Reading an Antibody Interface on a Cysteine-Rich Finger Domain

Near the end of the target's chain, a tyrosine offers a broad aromatic face with a polar hydroxyl, and several antibody loops meet around it. The target is the finger domain of a transcription initiation factor IIE alpha protein from an unclassified member of the Caudoviricetes, the tailed phages. The binder is an antibody Fv with a heavy chain (HC) and a light chain (LC). The structures and effects described here are likely, but they are computed from a structural model and have not been verified by experiment.

Target sequence: MAIKIIKPGKTPDTMKRFECACCGCVFEGEREDYRIIYDTATVFAVAMRCPTCGARCYRYETKTRR
Starting binder: VH: QVQLQESGPGLVKPSETLSLTCTVSGGSTLILLLILGWIRQPPGKGLEWIGSILPFGNTEYNPSLKSRVTISVDTSKNQFSLKMNSMTAADTAVYYCARKGLSLTEGGYYTIRNYVDYWGQGTLVTVSS VL: QSALTQPPSVSGAPGQRVAISCTGSSADSGGSKYVHWYQQLPRTAPKLLIYGNNKRPSGVPDRFSGSQSGTSASLVITGLQPEDEADYFCQSAFGAFNELVFGTGTKVTVL

Modelled complex:
Amino acid sequence: MAIKIIKPGKTPDTMKRFECACCGCVFEGEREDYRIIYDTATVFAVAMRCPTCGARCYRYETKTRR
Amino acid sequence: QVQLQESGPGLVKPSETLSLTCTVSGGSTLILLLILGWIRQPPGKGLEWIGSILPFGNTEYNPSLKSRVTISVDTSKNQFSLKMNSMTAADTAVYYCARKGLSLTEGGYYTIRNYVDYWGQGTLVTVSS
Amino acid sequence: QSALTQPPSVSGAPGQRVAISCTGSSADSGGSKYVHWYQQLPRTAPKLLIYGNNKRPSGVPDRFSGSQSGTSASLVITGLQPEDEADYFCQSAFGAFNELVFGTGTKVTVL
Repeated sequence: MAIKIIKPGKTPDTMKRFECACCGCVFEGEREDYRIIYDTATVFAVAMRCPTCGARCYRYETKTRR
Repeated sequence: QVQLQESGPGLVKPSETLSLTCTVSGGSTLILLLILGWIRQPPGKGLEWIGSILPFGNTEYNPSLKSRVTISVDTSKNQFSLKMNSMTAADTAVYYCARKGLSLTEGGYYTIRNYVDYWGQGTLVTVSS
Repeated sequence: QSALTQPPSVSGAPGQRVAISCTGSSADSGGSKYVHWYQQLPRTAPKLLIYGNNKRPSGVPDRFSGSQSGTSASLVITGLQPEDEADYFCQSAFGAFNELVFGTGTKVTVL
């Protein structure tokens, strides 16, 4: 069976910015870099280690309809 | 305004398990969305962080205490708890429940801060035979 | 290990200025980048006094100020008042576990 793409889709923007509460590093991670720790109807939370000091950094965002 | 109130026994025998509870009241925010923790202070001495529970139940512990500490949340009672195994006289201290800061950034997301913005009154726990 | 060192005590007369230092040993990894301060009045719980090096929560008088430079932070009290007699603790965070580390504490005496 052959799959034929008629119109290519767009890749969602998965880049997330983090601020390290330990050392102040500001950095960005793509989907493969951060871990989703919570994903509900109202809250999306991700975590990633700070590249400077190794501390776990958390980012929480509210979900909104568009 | 959020209020934090510690409760539990004031006396614990050596080798036994301390069990403390902190009741959360007075705020409009659900307990699962708060960053809560425990800090202790031996009489006349400094402050030691024990551990924290993050939104939705992830925990972070002081590495020197991690092997004997468990922090948990009970949403039905609006409480979070500390259990500490194998108590010794060195564990005699005032135990505080605490809330860590959570900040909204200009980018529209919240990030956990590493300061304590509210402290409970504290409860003295003495470890003695 | 306790990495934040404070003088054991400082004193001043009413109206004077006192300064409390907070010196960290883990500065090369950024562990002392953000320093927070707590006031502990006698027989009470600590209260947040300064956060993020130099920011005051609502209700804290502007005679309290904080600063940070390199591996050292400072809390300054100007116009010292009798009610400022208390213990003061600095605090920062280190390592992969966001370990909260408190300073050794400074007793401020108002003469």

Residues are numbered sequentially along each chain. The tyrosine is target Y60. In the starting model, HC P55 and HC Y110 pack against it, while HC L54 covers target Y58 and HC F56 reaches target Y38 and V43. The light chain sits by the cysteine-rich loop, where LC Y34 touches target A21 and G24, and it also bonds to the backbone of target R56. The starting binder is the first running best.

The first mutant carries HC Y109N, in the third heavy-chain loop. Y109 packs on target R17 and R59. What Y109N does, basically, is reduce the predicted binding, so the running best stays. N109 keeps R59, adding a hydrogen bond to it, but loses R17, and nearby HC T111 loses its bond to the backbone of target Y58. The smaller side chain probably covers too little of the two arginines.

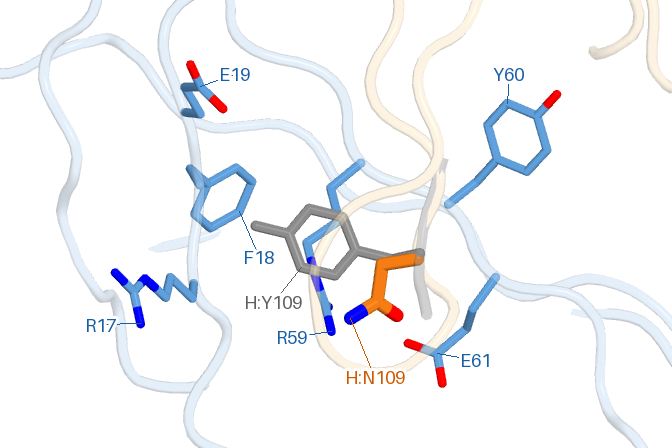
HC Y109N near target R17 and R59, with the old side chain in gray, the new one in orange and the target's residues in blue. Here and below, any dashes link polar atoms that lie close in one sampled model; some don't hold up in repeat predictions, and the text doesn't count them.

The next mutant is HC L54Y, in the second heavy-chain loop, where L54 packs on target Y58. The modelled interface of L54Y with the target is likely worse than that of the running best, which is kept. The whole binder shifts, Y54 finds no lasting contact, and the T111 bond to Y58 is lost. A bulkier, more polar side chain may not fit where leucine did.

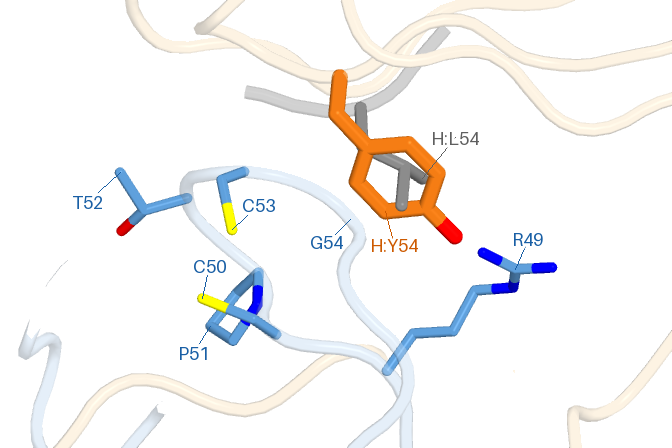
HC L54Y with the old binder laid onto the new pose, near target R49 to G54.

Two light-chain mutations come together in LC Y34W/A93V. Y34 packs on target A21 and G24; A93 only grazes target C22. Engineered into the running best, the pair is predicted to preserve binding to the target, at about the same level, and it is not carried forward. W34 spreads over A21, C22, C23 and G24 and gains a backbone hydrogen bond with C22, while V93 and LC K33 both pack on C22. Against this, LC A96 loses its backbone bond with target R56, which may cancel the gains.

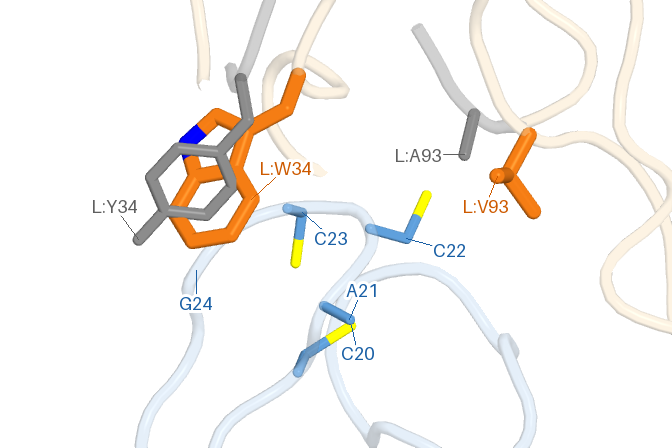
LC Y34W/A93V beside target C20 to G24.

HC Y110R/LC Y34H changes both chains. Y110 packs on target Y60 and shares a backbone-to-backbone hydrogen bond with it; LC Y34 touches A21 and G24 as before. Introducing the pair into the binder is expected to decrease its affinity for the target, and the running best stands. R110 keeps the backbone bond but not the packing. H34 gains a backbone bond with C22 but loses its packing, and HC Y109 now bonds to the backbone of R17. Lost aromatic contact is a plausible cause, though this mutant cannot say which mutation matters.

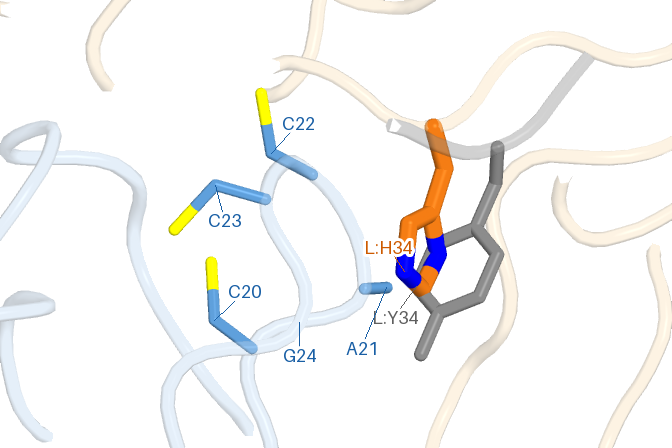
LC Y34H beside target C20 to G24.

HC F56Y/T105W pairs a residue that packs on target Y38 and V43 with one that only grazes target E19. With F56Y/T105W, the binder may well bind the target far less avidly, according to the model, and the mutant is dropped. The model cannot place it reliably on the target, so there are no new contacts to interpret, and the loss cannot be assigned to either mutation.

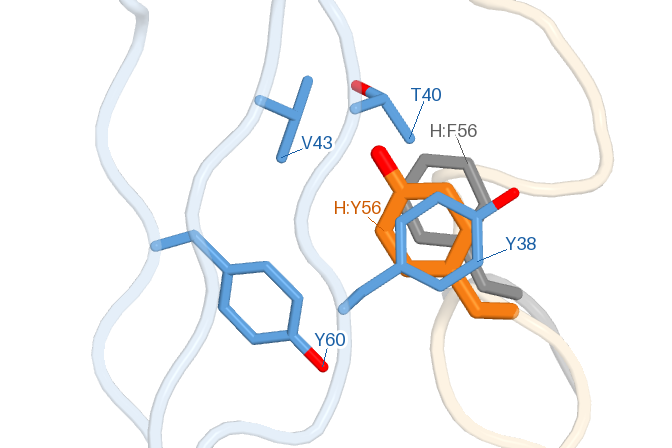
HC F56Y, laid onto the earlier design's pose, near target Y38, T40, V43 and Y60.

HC Y110K tests the tyrosine over Y60 by itself, with its packing and backbone bond as before. Predicted affinity after Y110K stands far below that of the running best, which remains unchanged. Again no reliable placement emerges. Lysine has no aromatic ring to set against Y60, which may be part of the reason.

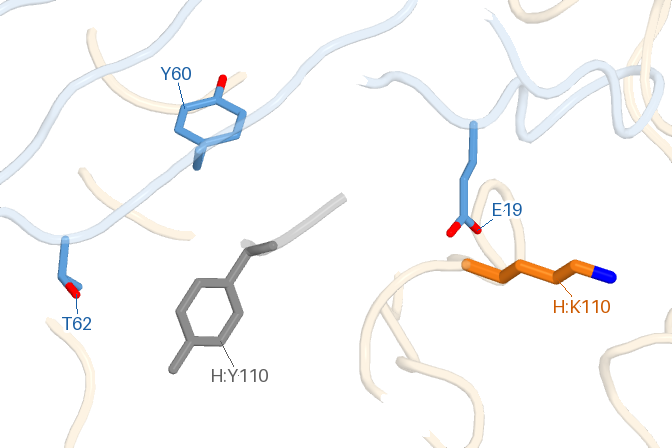
HC Y110K, laid onto the earlier design's pose, near target E19, Y60 and T62.

HC N58E lies in the second heavy-chain loop, where N58 only grazes target I37. What N58E does, basically, is boost the predicted binding, and this mutant becomes the running best. E58 forms a salt bridge with target R35 and packs on I37. A negative charge facing a positive one is the likely reason.

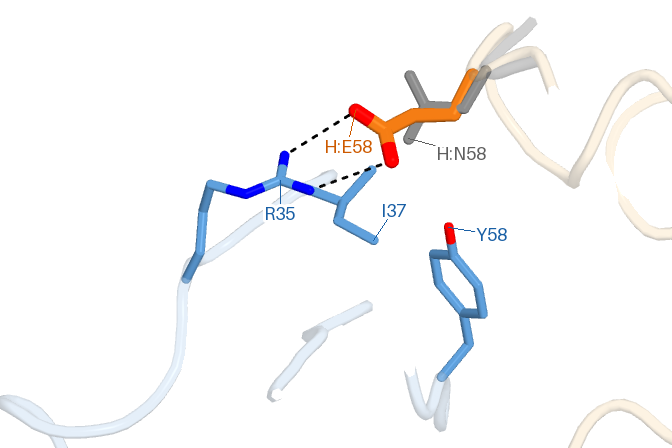
HC N58E near target R35, I37 and Y58.

HC Y110R now appears without a partner, on the binder that carries E58. Y110 still has its packing and backbone bond with Y60. The modelled interface of Y110R with the target is likely worse than that of the running best, so Y110 stays. R110 holds the backbone bond and loses the packing; HC Y109 trades a hydrogen bond to E19 for one to the backbone of R17. Arginine is evidently enough to weaken the predicted interface here, probably because it gives up the aromatic contact.

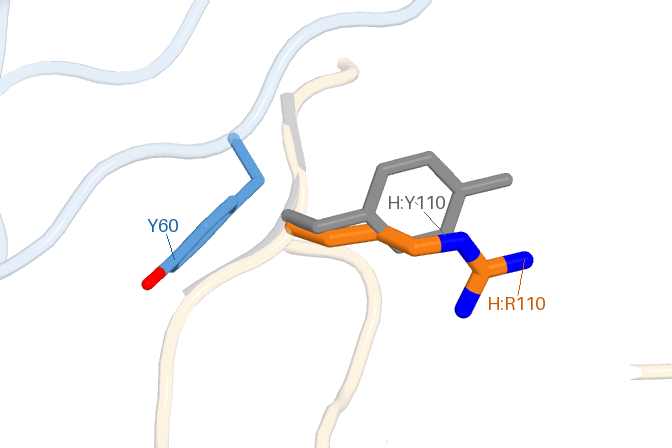
HC Y110R beside target Y60.

HC N114K sits near the cysteine-rich loop, where N114 just grazes target A21 and C22. Engineered into the running best, N114K is predicted to loosen binding to the target by a large margin, and it is rejected. K114 does pack on A21, but HC Y109 loses R17 and E19, and LC A96 loses its backbone bond with R56. The longer, charged side chain may disturb its surroundings more than its own contact repays.

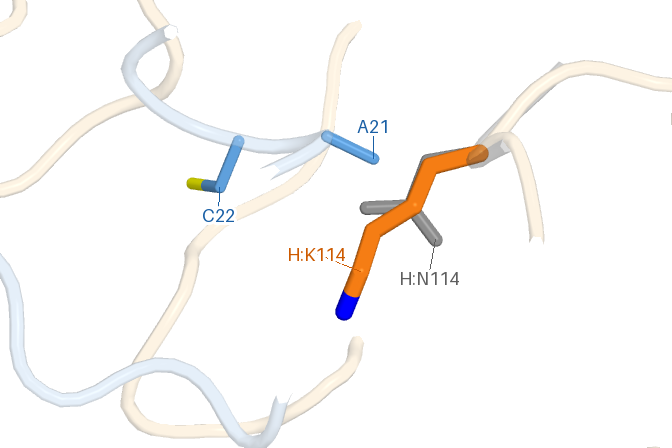
HC N114K near target A21 and C22.

HC Y109E/LC S32D touches both chains. Y109 packs on R17 and R59 and bonds to E19; S32 packs on C22 and bonds to its backbone. Introducing the pair is expected to decrease the binder's affinity for the target, so neither mutation is kept. E109 forms a salt bridge with R59 but loses R17 and E19, D32 only grazes C22 and C23, and HC T111 loses its bond to Y58. New packing by HC N114 on A21, LC K33 on C53 and LC Y34 on C23 apparently does not compensate. The two mutations cannot be separated.

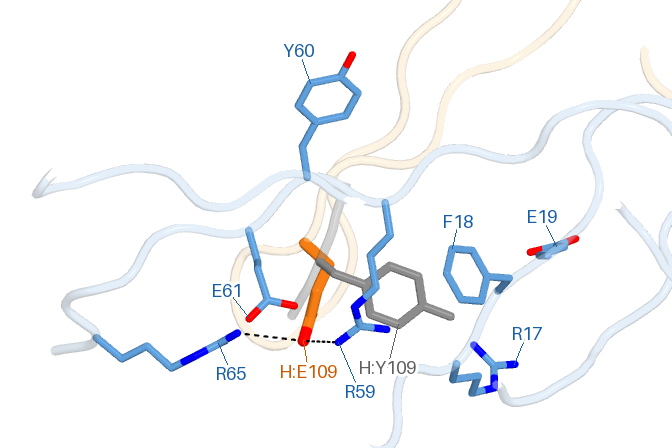
HC Y109E near target R17, E19, R59 and their neighbours.

HC P55L replaces a proline that packs on target Y60. With P55L, the binder may well bind the target more avidly, by the model's estimate, and this mutant becomes the running best. L55 still packs on Y60, and HC L33 now packs on V43. Leucine keeps the nonpolar contact, and the extra one at V43 may account for the gain.

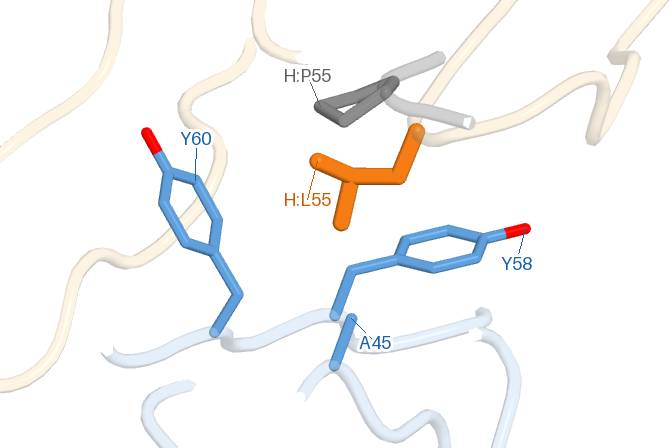
HC P55L near target A45, Y58 and Y60.

LC K33G removes a side chain that packs on target C23, at a position that also shares a backbone-to-backbone hydrogen bond with C22. Predicted affinity after K33G stands below that of the running best, and K33 is retained. G33 only grazes the two cysteines. With no side chain, glycine cannot replace the packing, and its flexibility may cost the backbone bond.

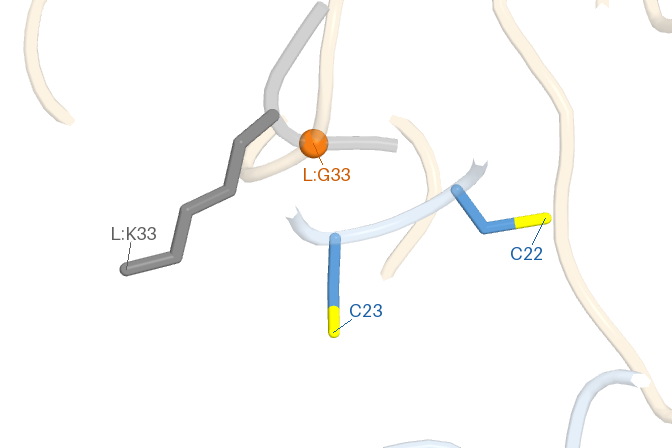
LC K33G beside target C22 and C23.

HC T111I changes a threonine that bonds to the backbone of target Y58. What T111I does, basically, is leave the predicted binding about as it was, and the running best is unchanged. I111 cannot make that side-chain bond, but it packs on E19. One contact seems to offset the other.

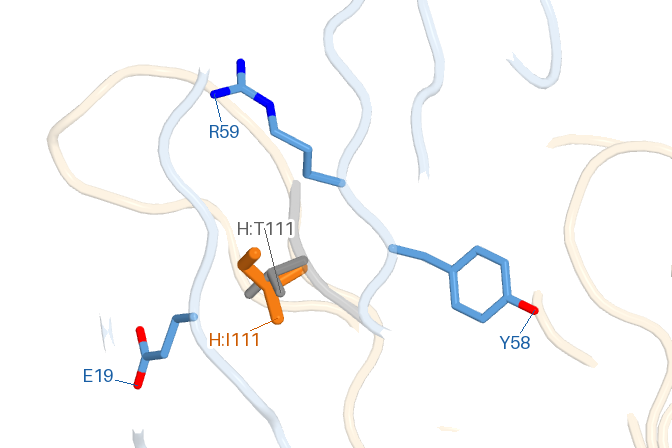
HC T111I near target E19, Y58 and R59.

HC T29E/L102R joins a residue with no lasting target contact, T29, to one that packs on target Y60, L102. The modelled interface of T29E/L102R with the target is likely better than that of the running best, and both mutations are carried forward. R102 forms a hydrogen bond to Y60, while E29 still touches nothing. The new polar contact is a plausible cause, but a part played by E29 cannot be excluded.

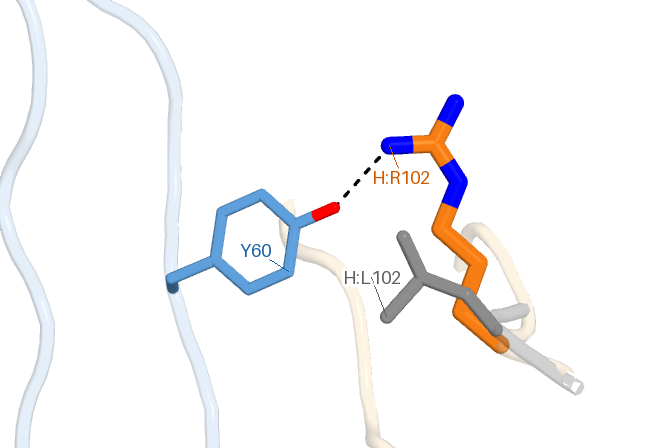
HC L102R beside target Y60.

HC L34Y/LC A93M pairs L34, which has no lasting target contact, with A93, which grazes C22. Engineered into the running best, the pair is predicted to loosen binding to the target, and it is set aside. Y34 still makes no contact. M93 packs on C22, HC I35 on Y58 and LC N98 on R56, but LC A96 loses its backbone bond with R56 and LC F97 its packing there. That loss may outweigh the gains, though the two mutations remain unseparated.

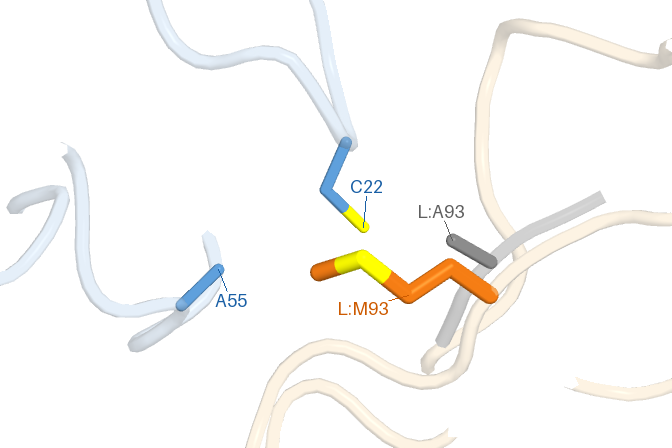
LC A93M near target C22 and A55.

The overall best is therefore the binder with HC T29E, P55L, N58E and L102R, predicted to be far better than the starting one.

Final binder: VH: QVQLQESGPGLVKPSETLSLTCTVSGGSELILLLILGWIRQPPGKGLEWIGSILLFGETEYNPSLKSRVTISVDTSKNQFSLKMNSMTAADTAVYYCARKGRSLTEGGYYTIRNYVDYWGQGTLVTVSS VL: QSALTQPPSVSGAPGQRVAISCTGSSADSGGSKYVHWYQQLPRTAPKLLIYGNNKRPSGVPDRFSGSQSGTSASLVITGLQPEDEADYFCQSAFGAFNELVFGTGTKVTVL

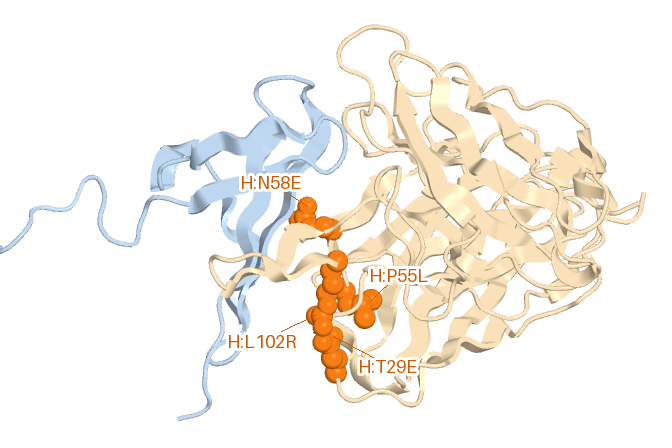
The whole final complex, with the target in pale blue, the binder in pale orange and the side chains that differ from the start as orange spheres.

What does this target want from a binder? The predictions favor nonpolar side chains at HC L54 and L55, over target Y58 and Y60, and a glutamate at HC 58 to pair with R35. They favor keeping tyrosine at HC 110, since both lysine and arginine fare worse there, and at HC 109, where asparagine does too; glutamate at 109 was tried only alongside another change. Arginine at HC 102 looks useful beside Y60, with its share of the gain unproven. By the cysteine-rich loop, LC K33 is better kept than cut to glycine, and lysine at HC 114 is best avoided. HC 111 tolerates threonine or isoleucine. HC F56 packs well in the final model, but its one replacement came with a partner, so its importance remains open. Larger side chains at LC 93 reach C22 without a predicted gain, and in both mutants that carried them the backbone bond between LC A96 and target R56 disappeared, so that bond is worth watching.